# Designing a minibinder against HptB

The target is the histidine phosphotransfer protein HptB from Marinagarivorans.

Target sequence: MESVNLGVLAELKELLAEGFEVLVERFILDGQARIDKMQEALSAGSAEVLYAEAHGLKGSSRNVGANLLADYCGQLEAMGHAQNLAGAEPIFSAVVKEFSAVCQALQDFSVA

Starting binder sequence: MSKEDRALERLIKNPDPDNDFNYLLYKLAYKVFAKNGEHGEIFERFKEIIEDYEKKKKKKKKKKQ

Predicted starting complex, target first:
Amino acid sequence: MESVNLGVLAELKELLAEGFEVLVERFILDGQARIDKMQEALSAGSAEVLYAEAHGLKGSSRNVGANLLADYCGQLEAMGHAQNLAGAEPIFSAVVKEFSAVCQALQDFSVA
Amino acid sequence: MSKEDRALERLIKNPDPDNDFNYLLYKLAYKVFAKNGEHGEIFERFKEIIEDYEKKKKKKKKKKQ
């Protein structure tokens, strides 16, 4: 699965015009903040915070065409909802790695 | 169906009123459509989603006070 669907990005750029660059910047800043809070939630064992932040990043990821990132976030979301964080660390590591790849793809698309 | 209409349909397929990024995305799209004067059925559904986001954010703000 590719990190970002380029067809979706092309449609978004057409829709948003100059606002597309604002969206990319906000996705990166917002996503990093959510990832930081997910790390804090895992360290504290806070299923509620993990659920909320994973849910948010999942939604953001879907809207920019980042389906793999959204799938990883969905797994963390389900674990937080179930109040069962066993096994969350490797999934969170996948989220961090995939978020980085998505940000790179968005930035590359934005300057092209 | 235009590229813009396809993008809007995708966005309204999975609305999430608690997601501030989605709210920004919807407001950016709304601003472009309002500026261009396009006000079809897809735009009106989009406007309703934005209004729901705004109502929900106001309720959350009151709860935190």
């Amino acid at each position: 699965m590719e990190s970002v669907n380029l067809g979706v990005l092309a449609e978004l750029k057409e829709l948003l015009a100059e606002g597309f660059e604002v969206l990319v910047e906000r996705f990166i800043l917002d996503g990093q903040a959510r990832i930081d809070k997910m790390q804090e939630a895992l360290s504290a064992g806070s299923a509620e915070v993990l659920y909320a932040e994973a849910h948010g990043l999942k939604g953001s990821s879907r809207n920019v065409g980042a389906n793999l990132l959204a799938d990883y976030c969905g797994q963390l979301e389900a674990m937080g909802h179930a109040q069962n964080l066993a096994g969350a660390e490797p999934i969170f590591s996948a989220v961090v790695k995939e978020f980085s790849a998505v940000c790179q793809a968005l930035q590359d698309f934005s300057v092209a | 169906m235009s590229k813009e209409d396809r993008a809007l349909e995708r966005l309204i397929k999975n609305p999430d009123p608690d997601n501030d990024f989605n709210y920004l995305l919807y407001k950016l799209a709304y601003k472009v459509f309002a500026k261009n004067g396009e006000h079809g059925e897809i735009f009106e559904r989009f406007k309703e989603i934005i209004e729901d986001y705004e109502k929900k954010k106001k309720k959350k703000k009151k709860k935190k006070q």

All structures and binding effects here are model predictions, and experiments might show something different.

1. What do V32E and N36R, both in the binder's helix 2, do for a starting design with no reliably placed pose? Result: The variant ranks better and becomes the parent sequence, on which further edits are made. R36 hydrogen-bonds to the backbone of target E14, while E32 grazes target L15, L16 and A17. The hydrogen bond may help seat the binder, though neither edit is tested alone.

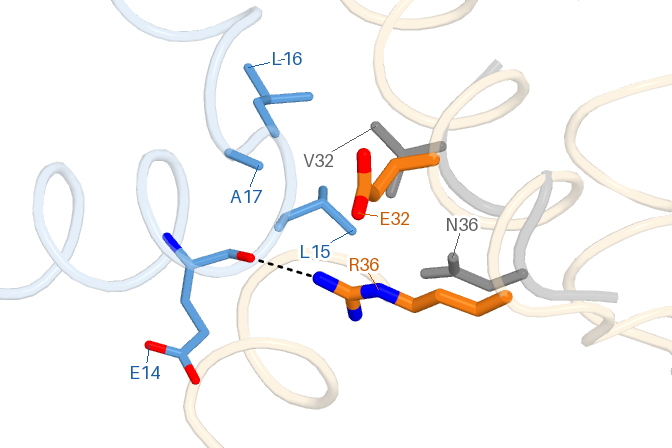
V32E and N36R beside target E14 to A17, with old side chains in gray, new ones in orange and target residues in blue. Here and below, any dashes link polar atoms that lie close in one sampled model; a bond that most other predictions lack is treated as absent in the text.

2. In helix 2, F21 nestles against target L23, R26, F27, S60 and V64, L25 against target L16, L23 and N63, and L28 against target G19 and L23. How do F21L, L25K and L28F fare? Result: They are predicted to destabilize the complex, and the parent sequence stays. No dependable pose remains, perhaps because the edits reshape a largely hydrophobic face and put a charge in its middle.

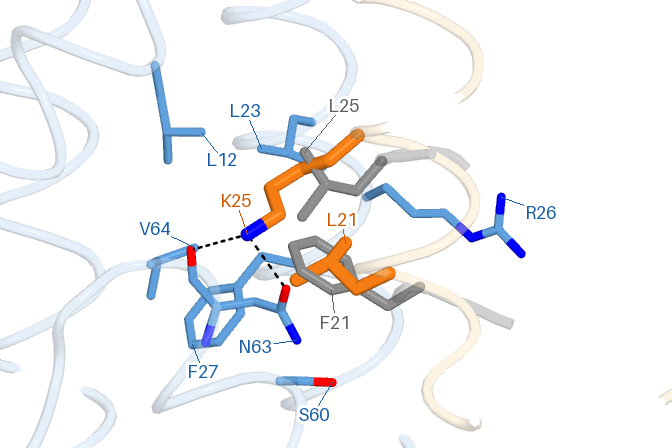
F21L and L25K near target L23, R26, F27 and N63.

3. Binder L11 in helix 1 brushes target L15 and N63, while in helix 2, Y26 brushes target N63 and E32 target L15 to A17. What follows from L11F, Y26D and E32R? Result: The variant ranks far worse and is dropped. It cannot be placed with confidence, and such light original contacts do not explain so large a fall.

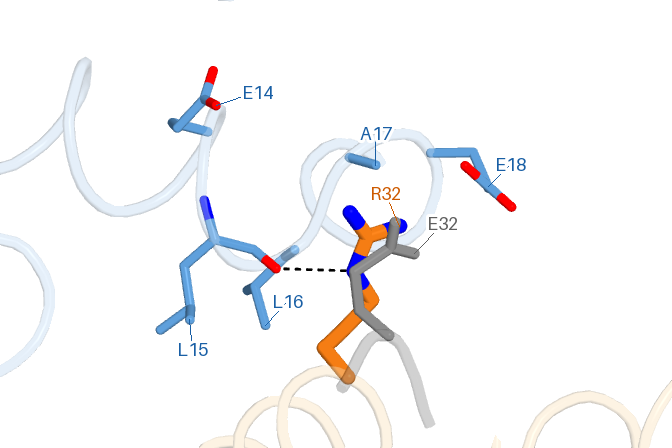
E32R beside target E14 to E18.

4. What about Y26G and A29S in helix 2, where Y26 grazes target N63 and A29 rests on target L15? Result: The pair is expected to hurt and is not kept. The pose becomes uncertain. Glycine may loosen the helix, and polar serine may suit a leucine neighbor less well than alanine does.

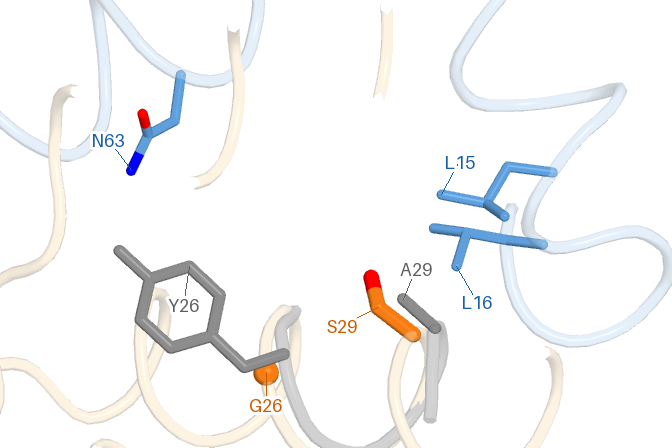
A29S and Y26G with target L15, L16 and N63.

5. Binder L8 in helix 1 leans on target L15, F21 fills the patch around target L23 and F27, and R36 bonds to the backbone of target E14. What happens with L8T, F21Y and R36L? Result: The combination is predicted to be strongly deleterious and is discarded. No clear pose emerges. Leucine cannot make arginine's side-chain hydrogen bond, and the other edits add hydroxyls at hydrophobic contacts, so any of them could contribute.

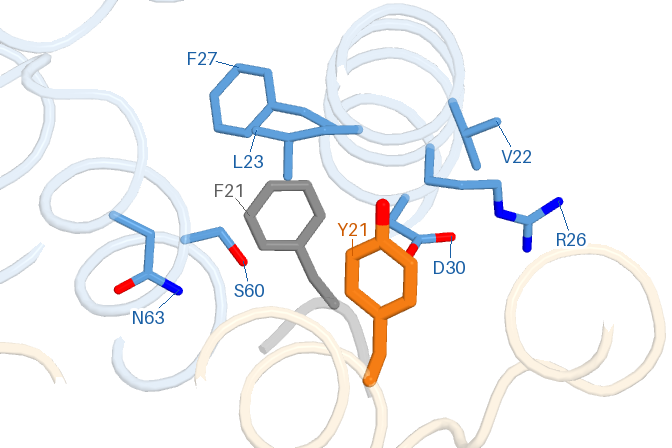
F21Y among target L23, R26, F27, D30 and S60.

6. In helix 1, binder E4 lies against target L15 and the similarly charged E14, while L25 in helix 2 meets target L16, L23 and N63. How do E4S and L25M compare? Result: Together they are predicted to be neutral, leaving the parent sequence unchanged. S4 keeps the packing and hydrogen-bonds to target E14, as does the backbone of binder K3, but M25 loses target L16. Relief of charge repulsion may be offset by poorer packing.

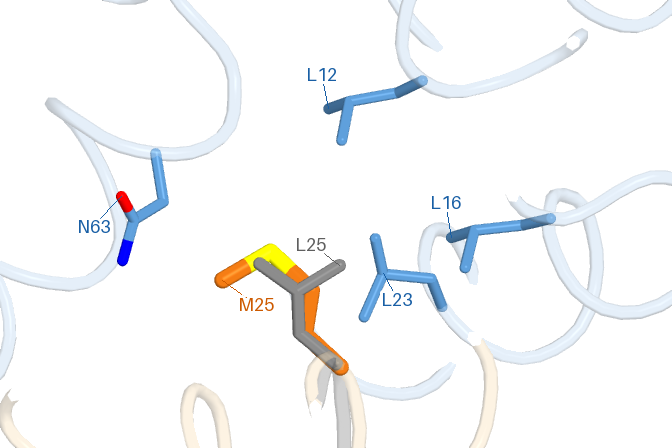
L25M with target L12, L16, L23 and N63.

7. Binder R10 in helix 1 touches target V8 and forms a salt bridge with target E11, and L28 covers target G19 and L23. What do R10Y and L28Q do? Result: This variant ranks worse and is set aside. Its placement is unreliable, plausibly because tyrosine cannot replace the salt bridge and glutamine makes a hydrophobic contact polar.

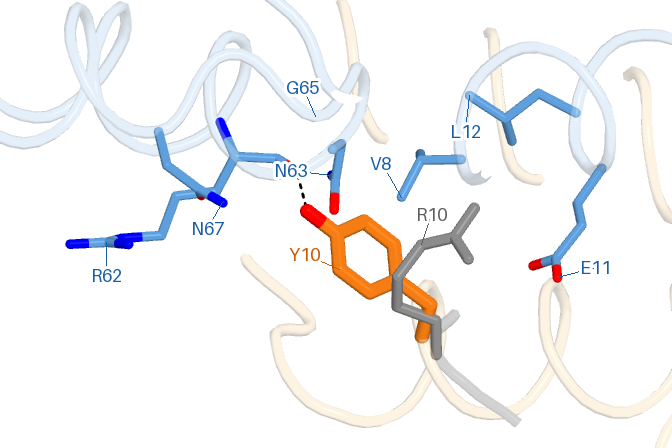
R10Y near target V8, E11, L12 and N63.

8. How does helix 2 respond to F21V, L28K and E32R, given that F21 and L28 both meet target L23 and E32 skims target L15 to A17? Result: The edits are predicted to destabilize the complex and are left behind. There is no trustworthy pose. Valine may be too small to stand in for the ring, and the new positive charges may sit poorly near the target's leucines.

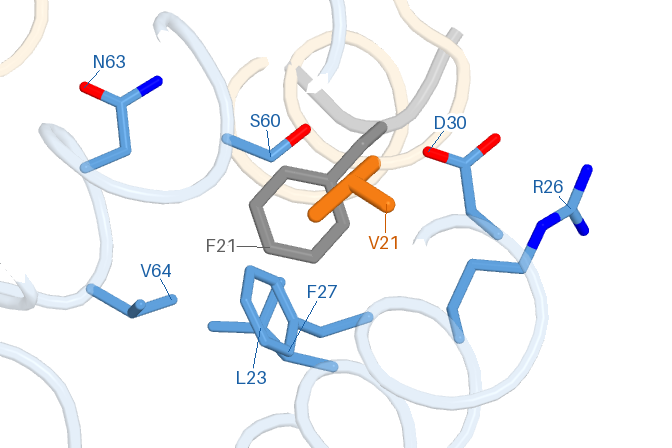
F21V among target L23, R26, F27, S60 and V64.

9. What does E4A do alone, replacing the binder glutamate that sits against target E14 and L15? Result: It is predicted to stabilize the complex and joins the parent sequence. A4 keeps the packing, the backbones of binder K3 and A4 hydrogen-bond to target E14, and binder A7 reaches target L12. Removing the repulsion probably lets helix 1 settle closer. Serine removes that charge too, which hints that L25M masks a gain in variant 6.

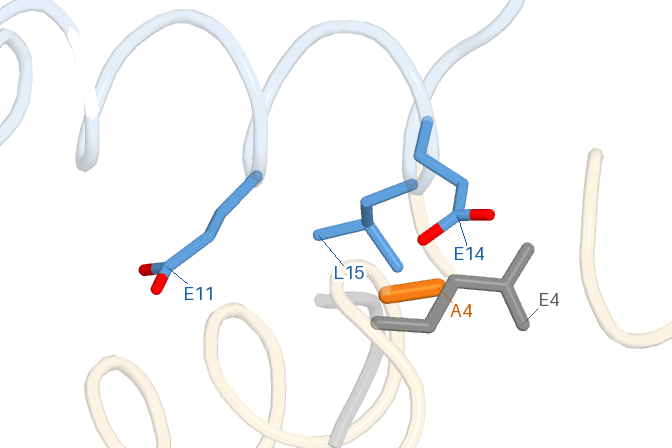
E4A beside target E11, E14 and L15.

10. Binder L8 only grazes target L15, K13 in helix 1 has no lasting target contact, and L24 in helix 2 rests on target R26. What comes of L8I, K13E and L24E? Result: The set is expected to hurt and is not adopted. I8 sits more fully on target L15 and E24 adds a salt bridge to target R26, yet binder E32 loses its packing against target A17. That loss or the charge reversal at position 13 may outweigh the new contacts.

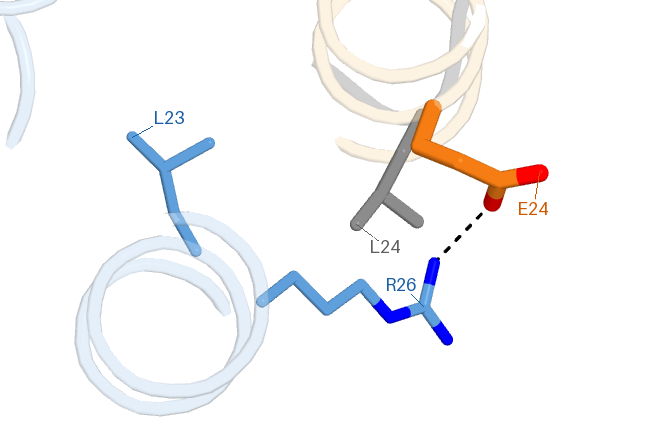
L24E with target L23 and R26.

11. Does F43I matter, at a helix 3 position with no consistent target contact? Result: The variant ranks worse, so F43 stays. I43 makes no steady contact either, leaving the outcome unexplained at the interface. The ring might support the binder's own fold.

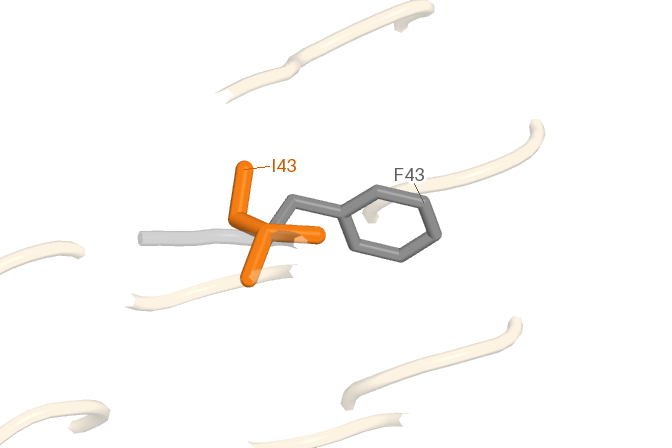
F43I, with no target residue close enough to draw.

12. What if L8I, at that glancing contact with target L15, is paired with P15F, in a binder loop position that does not engage the target? Result: The pair is predicted to be beneficial and is carried forward. I8 again settles on target L15, F15 finds no regular partner, and binder K3 and A4 lose their backbone bonds to target E14. Closer packing could be responsible, but so could a change in the loop.

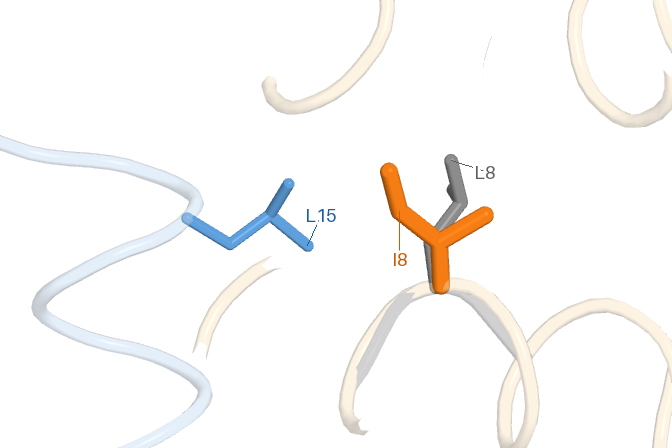
L8I next to target L15.

13. Neither I50 nor D52 in the binder's helix 3 keeps contact with the target. What is the effect of I50F and D52I? Result: The variant ranks about the same, and the parent sequence stands. Both new side chains also stay off the interface.

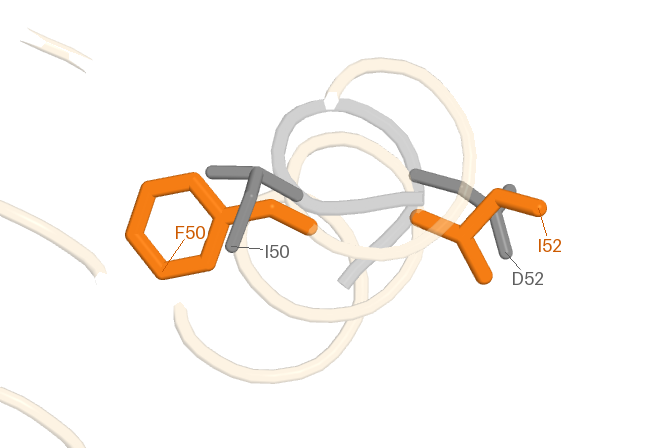
I50F and D52I, with no target residue near enough to show.

14. Binder L11 skims target L15 and N63, L24 lies on target R26, and I50 is off the interface. How do L11I, L24E and I50F fare together? Result: They are expected to help, and all enter the parent sequence. I11 brushes only target L15, E24 rests on target R26 without a salt bridge, and binder K3 and A4 regain their backbone bonds to target E14. A reseated helix 1 may explain the gain, though no edit is isolated.

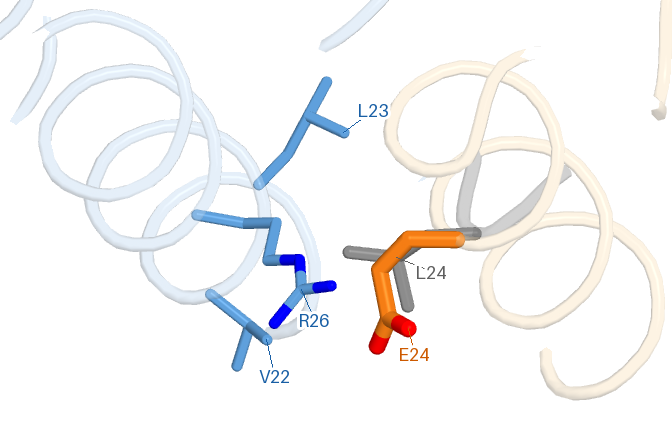
L24E beside target V22, L23 and R26.

15. What about D5E in helix 1, D18N in a loop and F33I in helix 2, where none of the old residues steadily touches the target? Result: This variant ranks better and takes over as the parent sequence. Of the new residues only I33 reaches the target, grazing L15, while binder F43 loses a contact it has meanwhile picked up with that leucine. These small shifts offer no clear explanation.

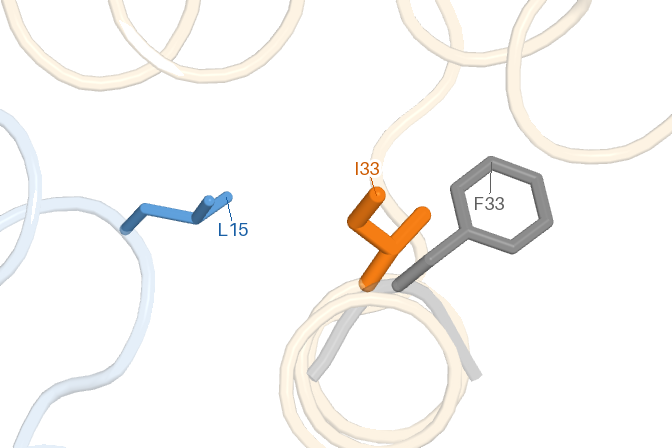
F33I next to target L15.

16. Binder R45, K62 and K63 in helix 3 have no regular target partners. What happens when R45E, K62A and K63A remove their positive charges? Result: The change is predicted to be neutral and is not retained. No lasting contacts appear, suggesting that these charges matter little to the interface.

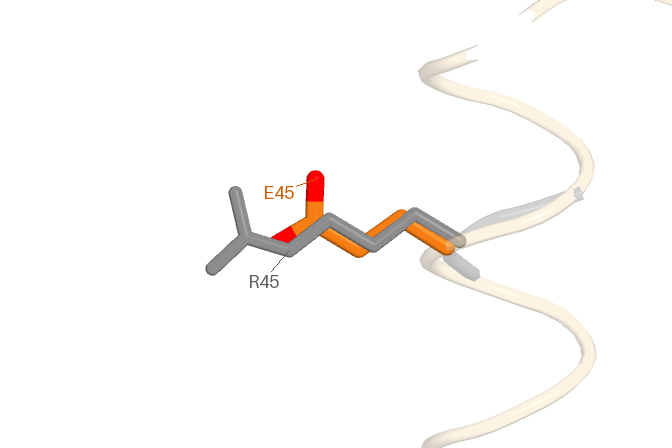
R45E, with no target residue within drawing range.

17. And what of adding positive charge with E9K in helix 1 and H39K in a loop, both away from steady target contact? Result: The ranking is essentially unchanged, so the parent sequence remains. Neither lysine finds a partner on the target, which may be why.

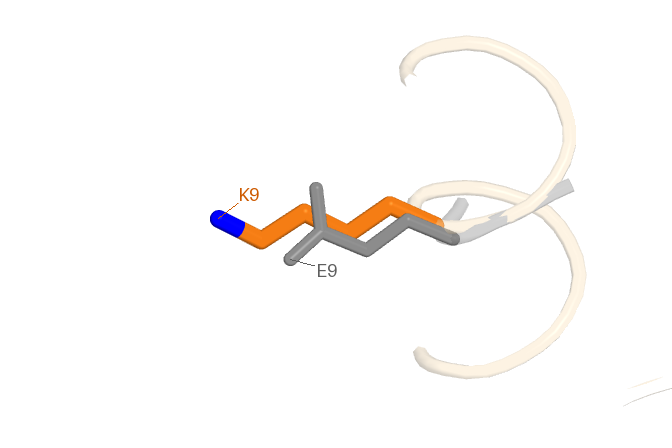
E9K, with no target residue close enough to appear.

18. In helix 2, F21 sits among target L23, R26, F27, S60 and V64, N22 hydrogen-bonds to target N63, and E24 leans on target R26. What do F21H, N22H and E24Y bring? Result: They are predicted to destabilize the complex greatly and are rejected. H21 gains hydrogen bonds to target N63 but loses target R26 and V64, H22 touches target N63 without bonding, and Y24 spreads over target V22, L23 and R26. Elsewhere, binder L25 gains target L12, L28 loses target V22, and K3 and A4 lose their bonds to target E14. The new contacts seem a poor trade for the phenylalanine's fit and the original hydrogen bonds.

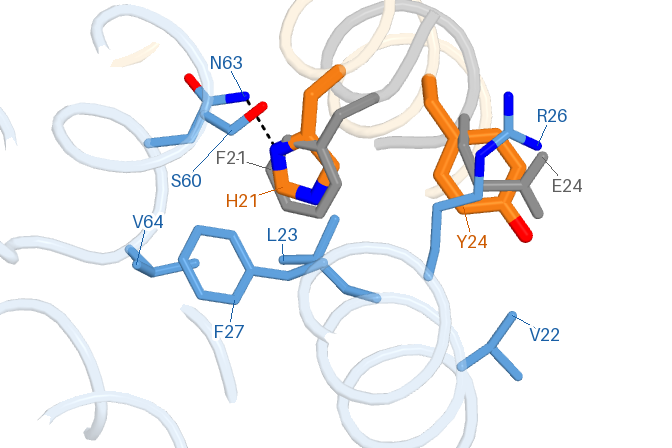
F21H and E24Y among target V22, L23, R26, F27 and N63.

The best design is variant 15, which ranks far better than the start and has a confidently predicted interface. It carries E4A, D5E, L8I, L11I, P15F, D18N, L24E, V32E, F33I, N36R and I50F.

Final sequence: MSKAERAIERIIKNFDPNNDFNYELYKLAYKEIAKRGEHGEIFERFKEIFEDYEKKKKKKKKKKQ

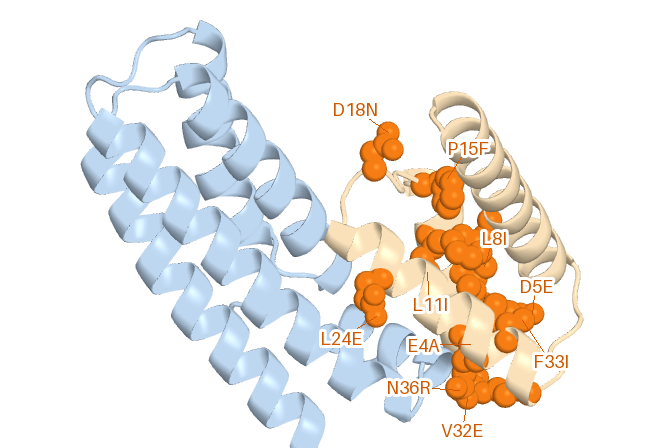
The final complex, with the target in pale blue, the binder in pale orange and side chains that differ from the start as orange spheres.

Against HptB, the predictions favor a hydrophobic center with polar anchors around it. Binder F21 covers the patch around target L23, F27 and V64, and leucines at 25 and 28 extend that cover over target L16, V22 and L23. Small or aliphatic side chains at binder positions 4, 7, 8 and 29 surround target L15. At the rim, binder R6 and R10 pair with target E11, R36 bonds to the backbone of target E14 and L15, and N19 and N22 bond to the target's G56 backbone and N63, respectively. Glutamates at binder positions 24 and 32 rest on target R26 and L16.

The clearest single preference is for a small, uncharged residue at binder position 4, beside target E14. The predictions also favor keeping F43. They disfavor replacing F21, making positions 25, 28 or 29 polar, and putting arginine at 32, although those warnings all come from variants with several edits.